A phenylalanine on a loop marked one side of the site, across from a helical patch of histidine, leucine and arginine. The site belonged to an opioid growth factor receptor-related protein from Pseudanabaena, possibly a single domain of it, and the binder was a helical miniprotein of 86 residues. Every structure and outcome here was computed, so whatever we conclude about binding is a prediction.

The target sequence was: MNALLSFYRGESANPEGRKLEDIWIWQRDRLENVHNYIQWLFPLPEPSKFSANAPILDESVIAAFLADKELRKNLYRSFKLLLDFYGLQCVTSQELGVQITKAANFDSRRQYWLRPMNHNHLRITRILRSLSLLGLKAYAKAFLACLQELYRENPKAIDPKTMEFWTKAV

The starting binder was: GLSEAEKAQKREELIVEVEKKLKGAAPYDIAELLAIGVELIDASPEAVRLVREAMYYVELADFTGDPKYKAKADSLFPQTLEVLKQ

Structure prediction before any mutation:
């Protein structure tokens, strides 16, 4: 059984003993300070050089996510968790499709990530790329559009190199 | 929250754990230990800043594979430890 699929189906914990549904109820400080959960929520094909337990996203897992709406719903739930952490929200309508906008808590949450040389910028790169690979590319595009607007509004908080990473991730 | 006495005890435990991990733990493990610890004990703004910078460079090193970013992160862990000892 592939460990990443078992984790994303809610059937098993990751090597740190953390189940998907348990992570979904974590509070802000735990989401900020714990590192390796993000690699399990938003897996990538590239191996981590510094985390032996990081899962590797292979073609069989990608195919499973593309074929299975329940896996994509769980991925979306994980995305919603991180949007809330960033003070953002997802809005879907027939007319405009998927949009990512500032949530009511944006002014409170922006202080933790919308500032220069912040590790969350690299987590966002991971989120964008993982969504794009796993069947939620429309959400990745909407998130990128929101980030581009935030960059325009806050040019000193986001390095141009960061925007380059984010753009290439979608 | 923790009392001042509890924070002082947790601070000493953090220092010992970090010194142990500097001998060979993965950079992400060191960064996570420091990040959790400095928040728990309400460490100085300087310690928090150093930890956040270290977290950034560990992730950047992993993402790019460029050894200069790993070297930067490695230099920040002992600096954070020194600030915690003050």
């Amino acid at each position: 059984m592939n460990a990443l699929l078992s984790f994303y189906r809610g059937e098993s914990a990751n090597p740190e003993g953390r189940k998907l549904e348990d992570i979904w109820i974590w509070q802000r400080d735990r989401l900020e300070n714990v590192h390796n959960y993000i690699q399990w929520l938003f897996p990538l094909p590239e191996p981590s050089k510094f985390s032996a337990n990081a899962p590797i996203l292979d073609e069989s897992v990608i195919a499973a996510f593309l074929a299975d709406k329940e896996l994509r719903k769980n991925l979306y739930r994980s995305f919603k968790l991180l949007l809330d952490f960033y003070g953002l929200q997802c809005v879907t309508s027939q007319e405009l499709g998927v949009q990512i906008t500032k949530a009511a808590n944006f002014d409170s949450r922006r202080q933790y990530w919308l500032r220069p040389m912040n590790h969350n910028h690299l987590r966002i790169t991971r989120i964008l790329r993982s969504l794009s690979l796993l069947g939620l590319k429309a959400y990745a595009k909407a998130f990128l559009a929101c980030l581009q607007e935030l960059y325009r509004e806050n040019p000193k908080a986001i390095d141009p190199k960061t925007m380059e990473f984010w753009t290439k991730a979608v | 929250g923790l009392s001042e006495a509890e924070k002082a005890q947790k601070r000493e435990e953090l220092i010992v754990e970090v010194e142990k991990k500097l001998k060979g733990a993965a950079p992400y493990d060191i960064a996570e230990l420091l990040a959790i610890g400095v928040e728990l004990i309400d460490a100085s703004p300087e310690a928090v800043r150093l930890v956040r910078e270290a977290m950034y460079y560990v992730e950047l090193a992993d993402f790019t594979g460029d050894p200069k970013y790993k070297a930067k992160a490695d230099s920040l862990f002992p600096q954070t430890l020194e600030v915690l000892k003050q």

The binder began with two helices against the target. On helix 2, its Tyr28 lay against the target's His35 and that loop phenylalanine, Phe50, while its Glu32 and Glu39 formed salt bridges with the target's Arg18 and Arg28. Helix 3 ran past the target's Met117, His119 and Leu122 and also reached the Phe50 loop. Each mutant was built on the best design so far, the template, and compared with it. Substitutions always refer to the binder.

We began on helix 3 with E59D, which scored far above the starting design. Glutamate and aspartate both packed on the target's Leu122, and the contacts that changed were elsewhere. The binder's Val58 now reached the target's Phe50 and its Phe63 reached Leu122, although its Glu32 stopped packing on the target's His35. Removing one methylene while keeping the charge may have let the helix settle more snugly. This mutant became the template.

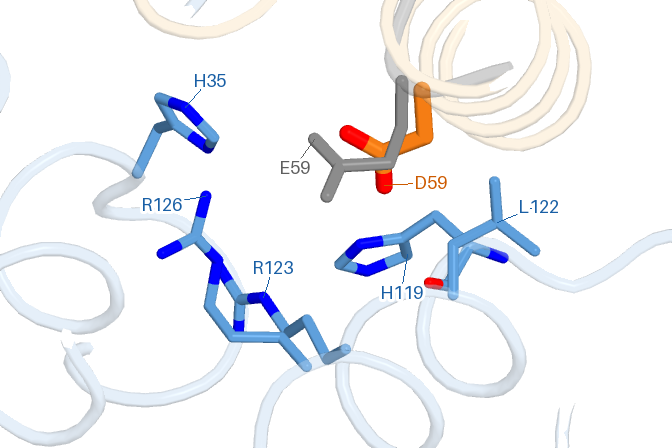
E59D near the target's His119, Leu122 and Arg123, with the old side chain in gray, the new one in orange and target residues in blue. These views use one predicted model apiece and draw its polar contacts as dashes; the discussion ignores those that don't recur across predictions.

One turn along the helix, D62E brought a predicted loss. The binder's Asp62 had hydrogen-bonded to the target's Ser48 and the backbone of Lys49, and had packed on Phe50. Glutamate kept all of that and added a bond to the Phe50 backbone, but the binder's Val58 lost its contact with Phe50. Perhaps the longer side chain held the loop slightly away. An extra hydrogen bond did not guarantee a better design, and Asp62 stayed.

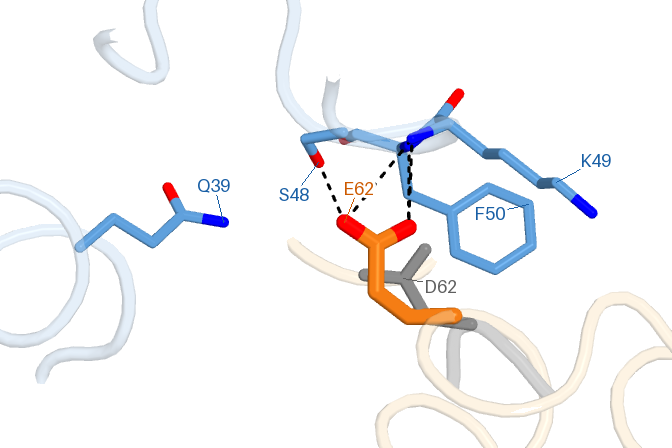
D62E beside the target's Ser48, Lys49 and Phe50.

L60I scored below the template. The binder's Leu60, also on helix 3, had packed on the target's Leu122 and Phe165, whereas isoleucine only grazed them. The two side chains are isomers, but isoleucine branches closer to the backbone, and it apparently could not put its bulk where this hydrophobic patch lay.

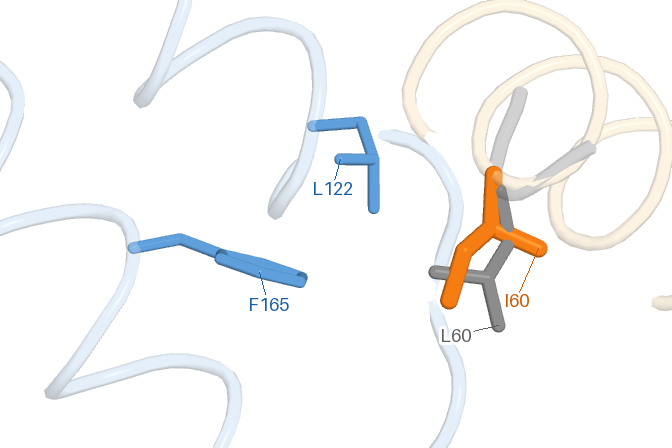
L60I with the target's Leu122 and Phe165.

The pair A26L/Y56Q gave a large predicted loss. The binder's Ala26, in a loop, had been at the fringe of the target's Phe50, and its Tyr56, on helix 3, had covered the target's Met117, Asn118 and His119. The mutant could not be placed reliably on the target, so we had no new contacts to read. Losing a broad aromatic surface was a plausible cause, but so was crowding by the leucine, and neither substitution was tested alone.

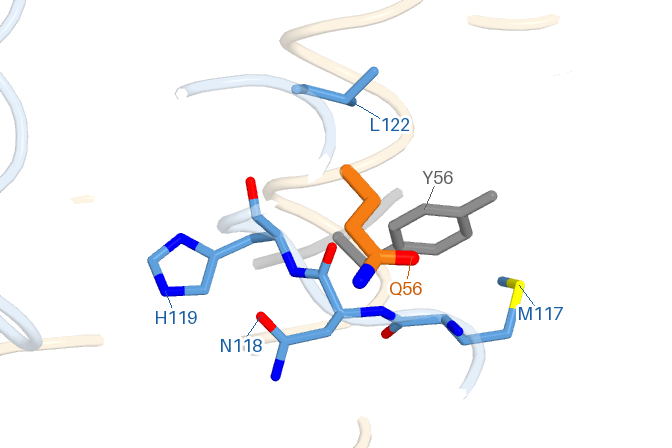
The Y56Q substitution of A26L/Y56Q, near the target's Met117, Asn118 and His119.

With A35E/D59W, the design fell far below the template. On helix 2, Ala35 had packed on the target's Asn33. Glutamate kept that contact and hydrogen-bonded to the target's His35, but it brought a negative charge close to the target's Glu32. Tryptophan at 59 spread beyond Leu122 to the target's Ile38, His119 and Arg123. Meanwhile the binder's Tyr28 and Glu32 lost their contacts with His35, and its Arg52 lost a salt bridge to the target's Glu32. Repulsion, bulk or both may have shifted the binder.

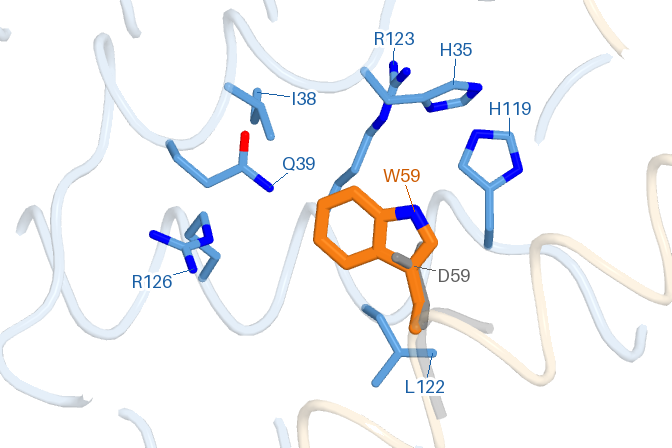
The D59W substitution of A35E/D59W, among the target's His35, Ile38, His119, Leu122 and Arg123.

M55S produced a large predicted loss. The binder's Met55 had extended from helix 3 to pack on the target's His119, and with serine there the model found no dependable arrangement of the complex. Serine is much shorter and less favorable in a helix, and either property could have mattered.

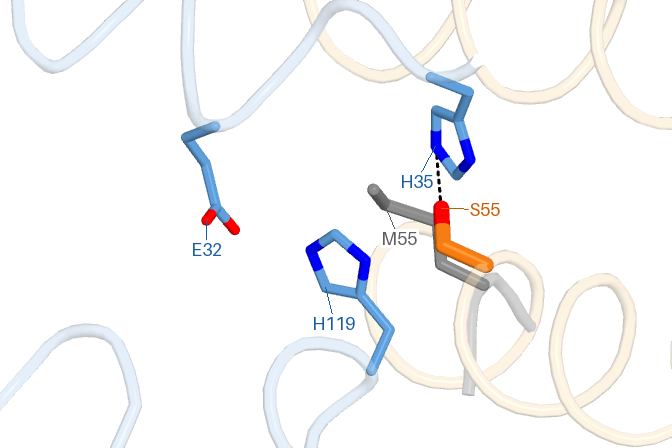
M55S near the target's Glu32, His35 and His119.

D59E/D62E scored far below the template. The binder's Asp59 had rested on the target's Leu122 and its Asp62 had held the loop from Ser48 to Phe50, but the mutant's placement was too uncertain to show what the glutamates did. Each glutamate had already compared poorly with aspartate on its own, which suggested that both positions suited the shorter acid.

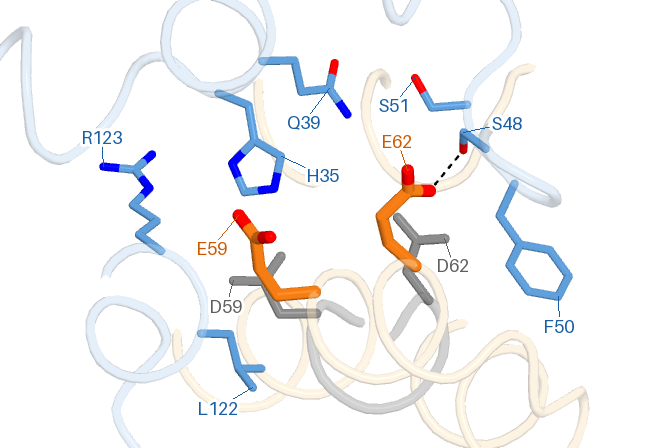
D59E/D62E with the target's Ser48, Phe50, Leu122 and Arg123.

At the far end of helix 3, F63Y delivered a predicted gain. Tyrosine packed on the target's Leu122, Thr125 and Phe165, just as phenylalanine had. The hydroxyl might have suited a partly exposed edge, but it made no identified hydrogen bond, and the contacts did not explain the improvement. Tyr63 joined Asp59 in the template.

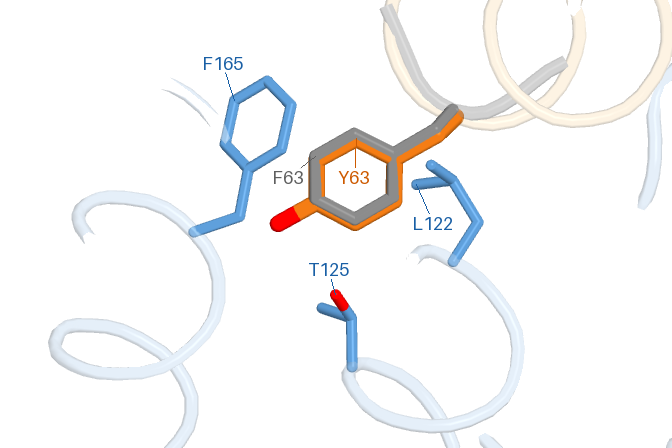
F63Y against the target's Leu122, Thr125 and Phe165.

For E32Q/M55F, the result was a large predicted loss. Like the glutamate it replaced, the binder's Gln32 packed on the target's Val34 and hydrogen-bonded to the backbone of His35. Phenylalanine at 55 kept the contact with the target's His119 and added His35, while the binder's Glu39 lost its hydrogen bond to the target's Asn33. From this mutant alone, we could not tell which substitution was responsible.

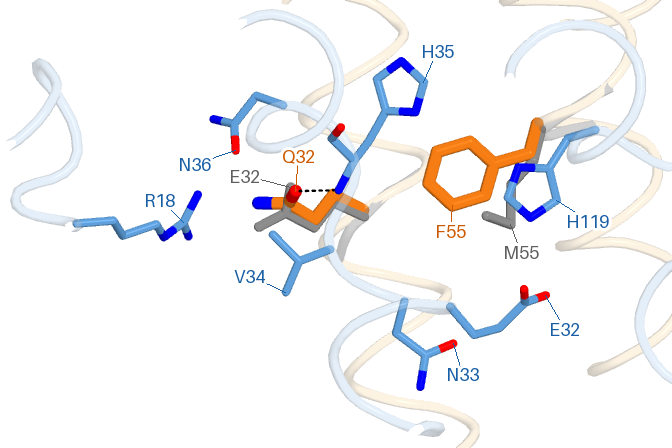
E32Q/M55F near the target's Asn33, Val34, His35 and His119.

E32Q by itself scored far below the template, so the phenylalanine had not been needed for a loss of that kind. Glutamine again kept the contacts with the target's Val34 and the His35 backbone, and it even added packing on His35. Those contacts offered no explanation. The missing negative charge was the natural suspect, since the binder's Glu32 had paired with the target's Arg18 in the starting design, although that salt bridge was not seen in this template.

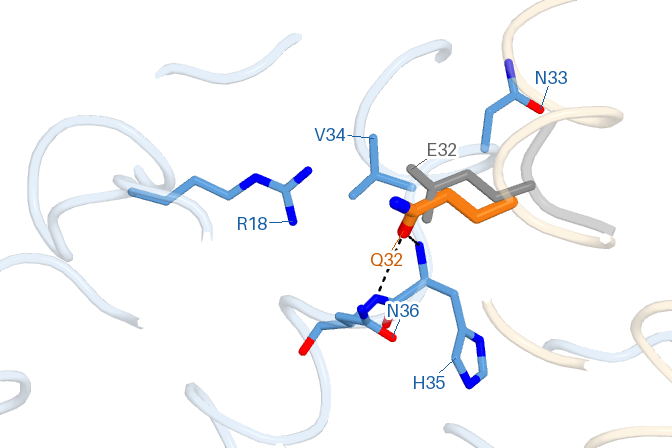
E32Q with the target's Arg18, Val34 and His35.

Further along helix 2, E39S scored about level with the template. The binder's Glu39 had formed a salt bridge with the target's Arg28 and a hydrogen bond with Asn33, but it had also sat near the like charge of Asp29. Serine merely brushed Asp29 and Asn33. Attraction and repulsion may have been removed in roughly equal measure, and the template kept its glutamate.

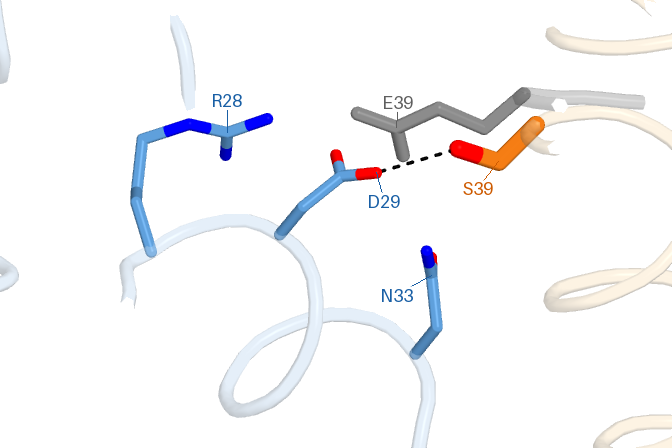
E39S near the target's Arg28, Asp29 and Asn33.

M55S, now made on the template carrying Tyr63, again gave a large predicted loss. This time there was a structure to read. Serine still touched the target's His119, but the binder's Arg52 lost its hydrogen bond to the target's Asn33. Simply touching the histidine seemed insufficient, and a longer side chain was probably needed to fill the space beside it.

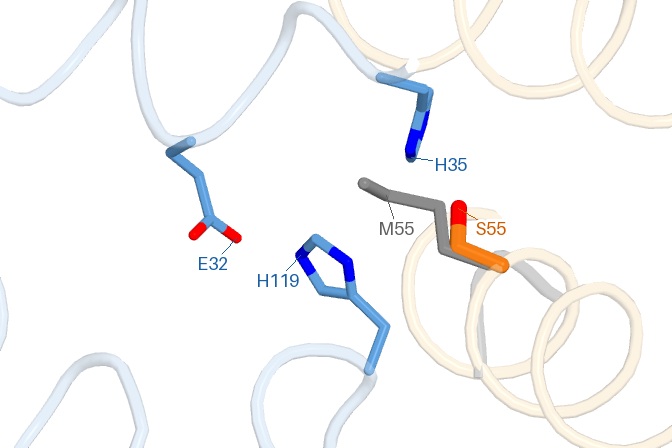
M55S in the Tyr63 template, with the target's Glu32, His35 and His119.

L60A landed far below the template. In this template the binder's Leu60 had packed on the target's Phe165, and the alanine mutant yielded no trustworthy model of the complex. Together with the isoleucine result, this suggested that the position needed a hydrophobic side chain with the reach of leucine.

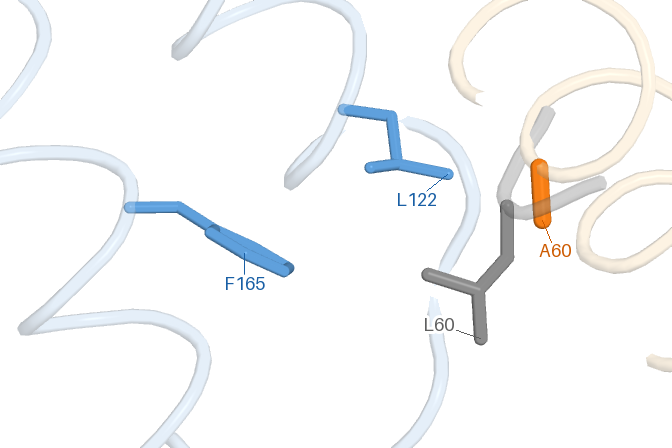
L60A with the target's Leu122 and Phe165.

E39S/M55R scored above the template. The binder's Ser39 gave up the salt bridge with the target's Arg28 and the repulsion from Asp29, while keeping a hydrogen bond to Asn33. Where methionine had only packed on the target's His119, Arg55 also hydrogen-bonded to it, packed on Asn33 and bonded to the backbone of the target's Glu32, despite lying near the positive Arg123. Elsewhere, the binder's Ile36 and Leu60 gained packing on Asn33 and Leu122, respectively, while its Arg52 lost the bond to Asn33 and its Tyr56 left Leu122.

Because E39S alone had made little difference, arginine was the likelier source of the predicted gain, though it might have depended on the serine. It plausibly supplied the length of methionine along with a tip able to donate hydrogen bonds. Both substitutions went into the template.

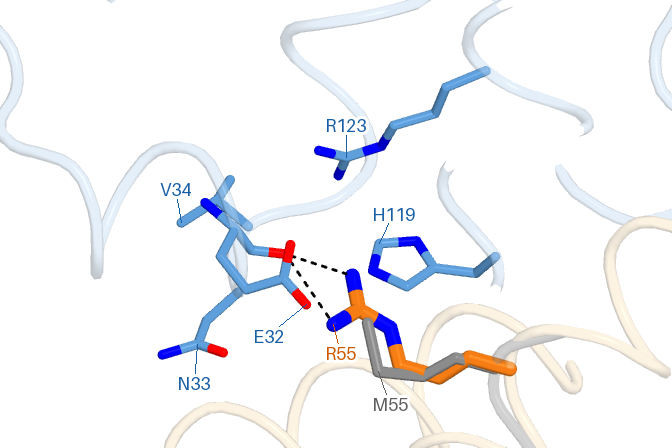
The M55R substitution of E39S/M55R, among the target's Glu32, Asn33, His119 and Arg123.

R52K left the prediction essentially unchanged. By now the binder's Arg52, on helix 3, was only skimming the target's Tyr112 and Met117. Lysine formed a salt bridge with the target's Glu32, and the binder's Arg55 added a bond to the backbone of the target's Asn33. An exposed salt bridge often earns little in competition with water, which may be why these contacts brought no benefit. Arg52 stayed.

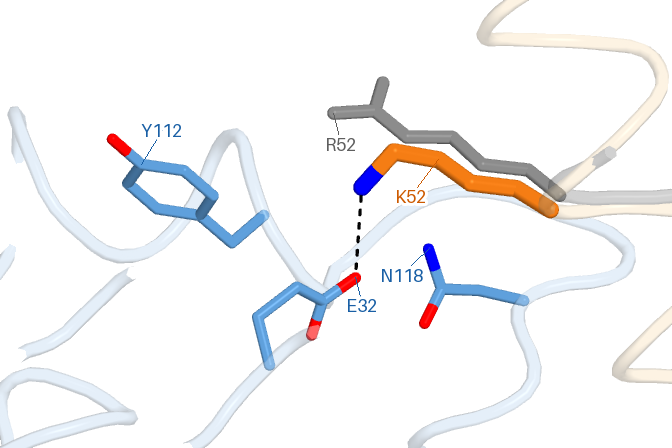
R52K near the target's Glu32, Tyr112 and Asn118.

The best design overall therefore carried E39S/M55R/E59D/F63Y. It scored far above the starting design, and its interface was modelled with confidence.

Its sequence was: GLSEAEKAQKREELIVEVEKKLKGAAPYDIAELLAIGVSLIDASPEAVRLVREARYYVDLADYTGDPKYKAKADSLFPQTLEVLKQ

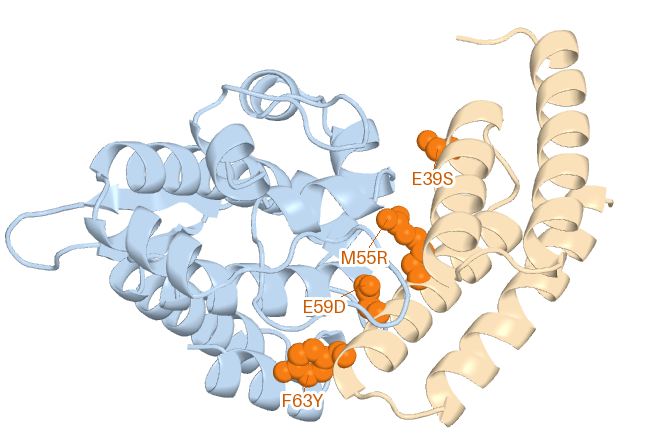
The final complex, with the target in pale blue, the binder in pale orange and the side chains that differ from the start as orange spheres.

So what did this target want from a binder? The predictions favored a closely fitted helix 3, with a long side chain at 55, best of all arginine alongside Ser39, against the target's His119. They favored aspartate at 59 beside the target's Leu122 and at 62 against its Ser48 to Phe50 loop, with leucine at 60 and tyrosine at 63 covering its Leu122 and Phe165. On helix 2, they favored glutamate at 32, next to the target's Val34 and His35. The binder's Tyr28, Val58 and Ala61 helped surround the target's Phe50, and its Tyr56 covered Met117, though none was tested alone. Positions 39 and 52 tolerated the substitutions tried. The changes to avoid, on these predictions, were lengthening either aspartate, shrinking 55 or 60, moving the branch at 60 toward the backbone, and removing the charge at 32.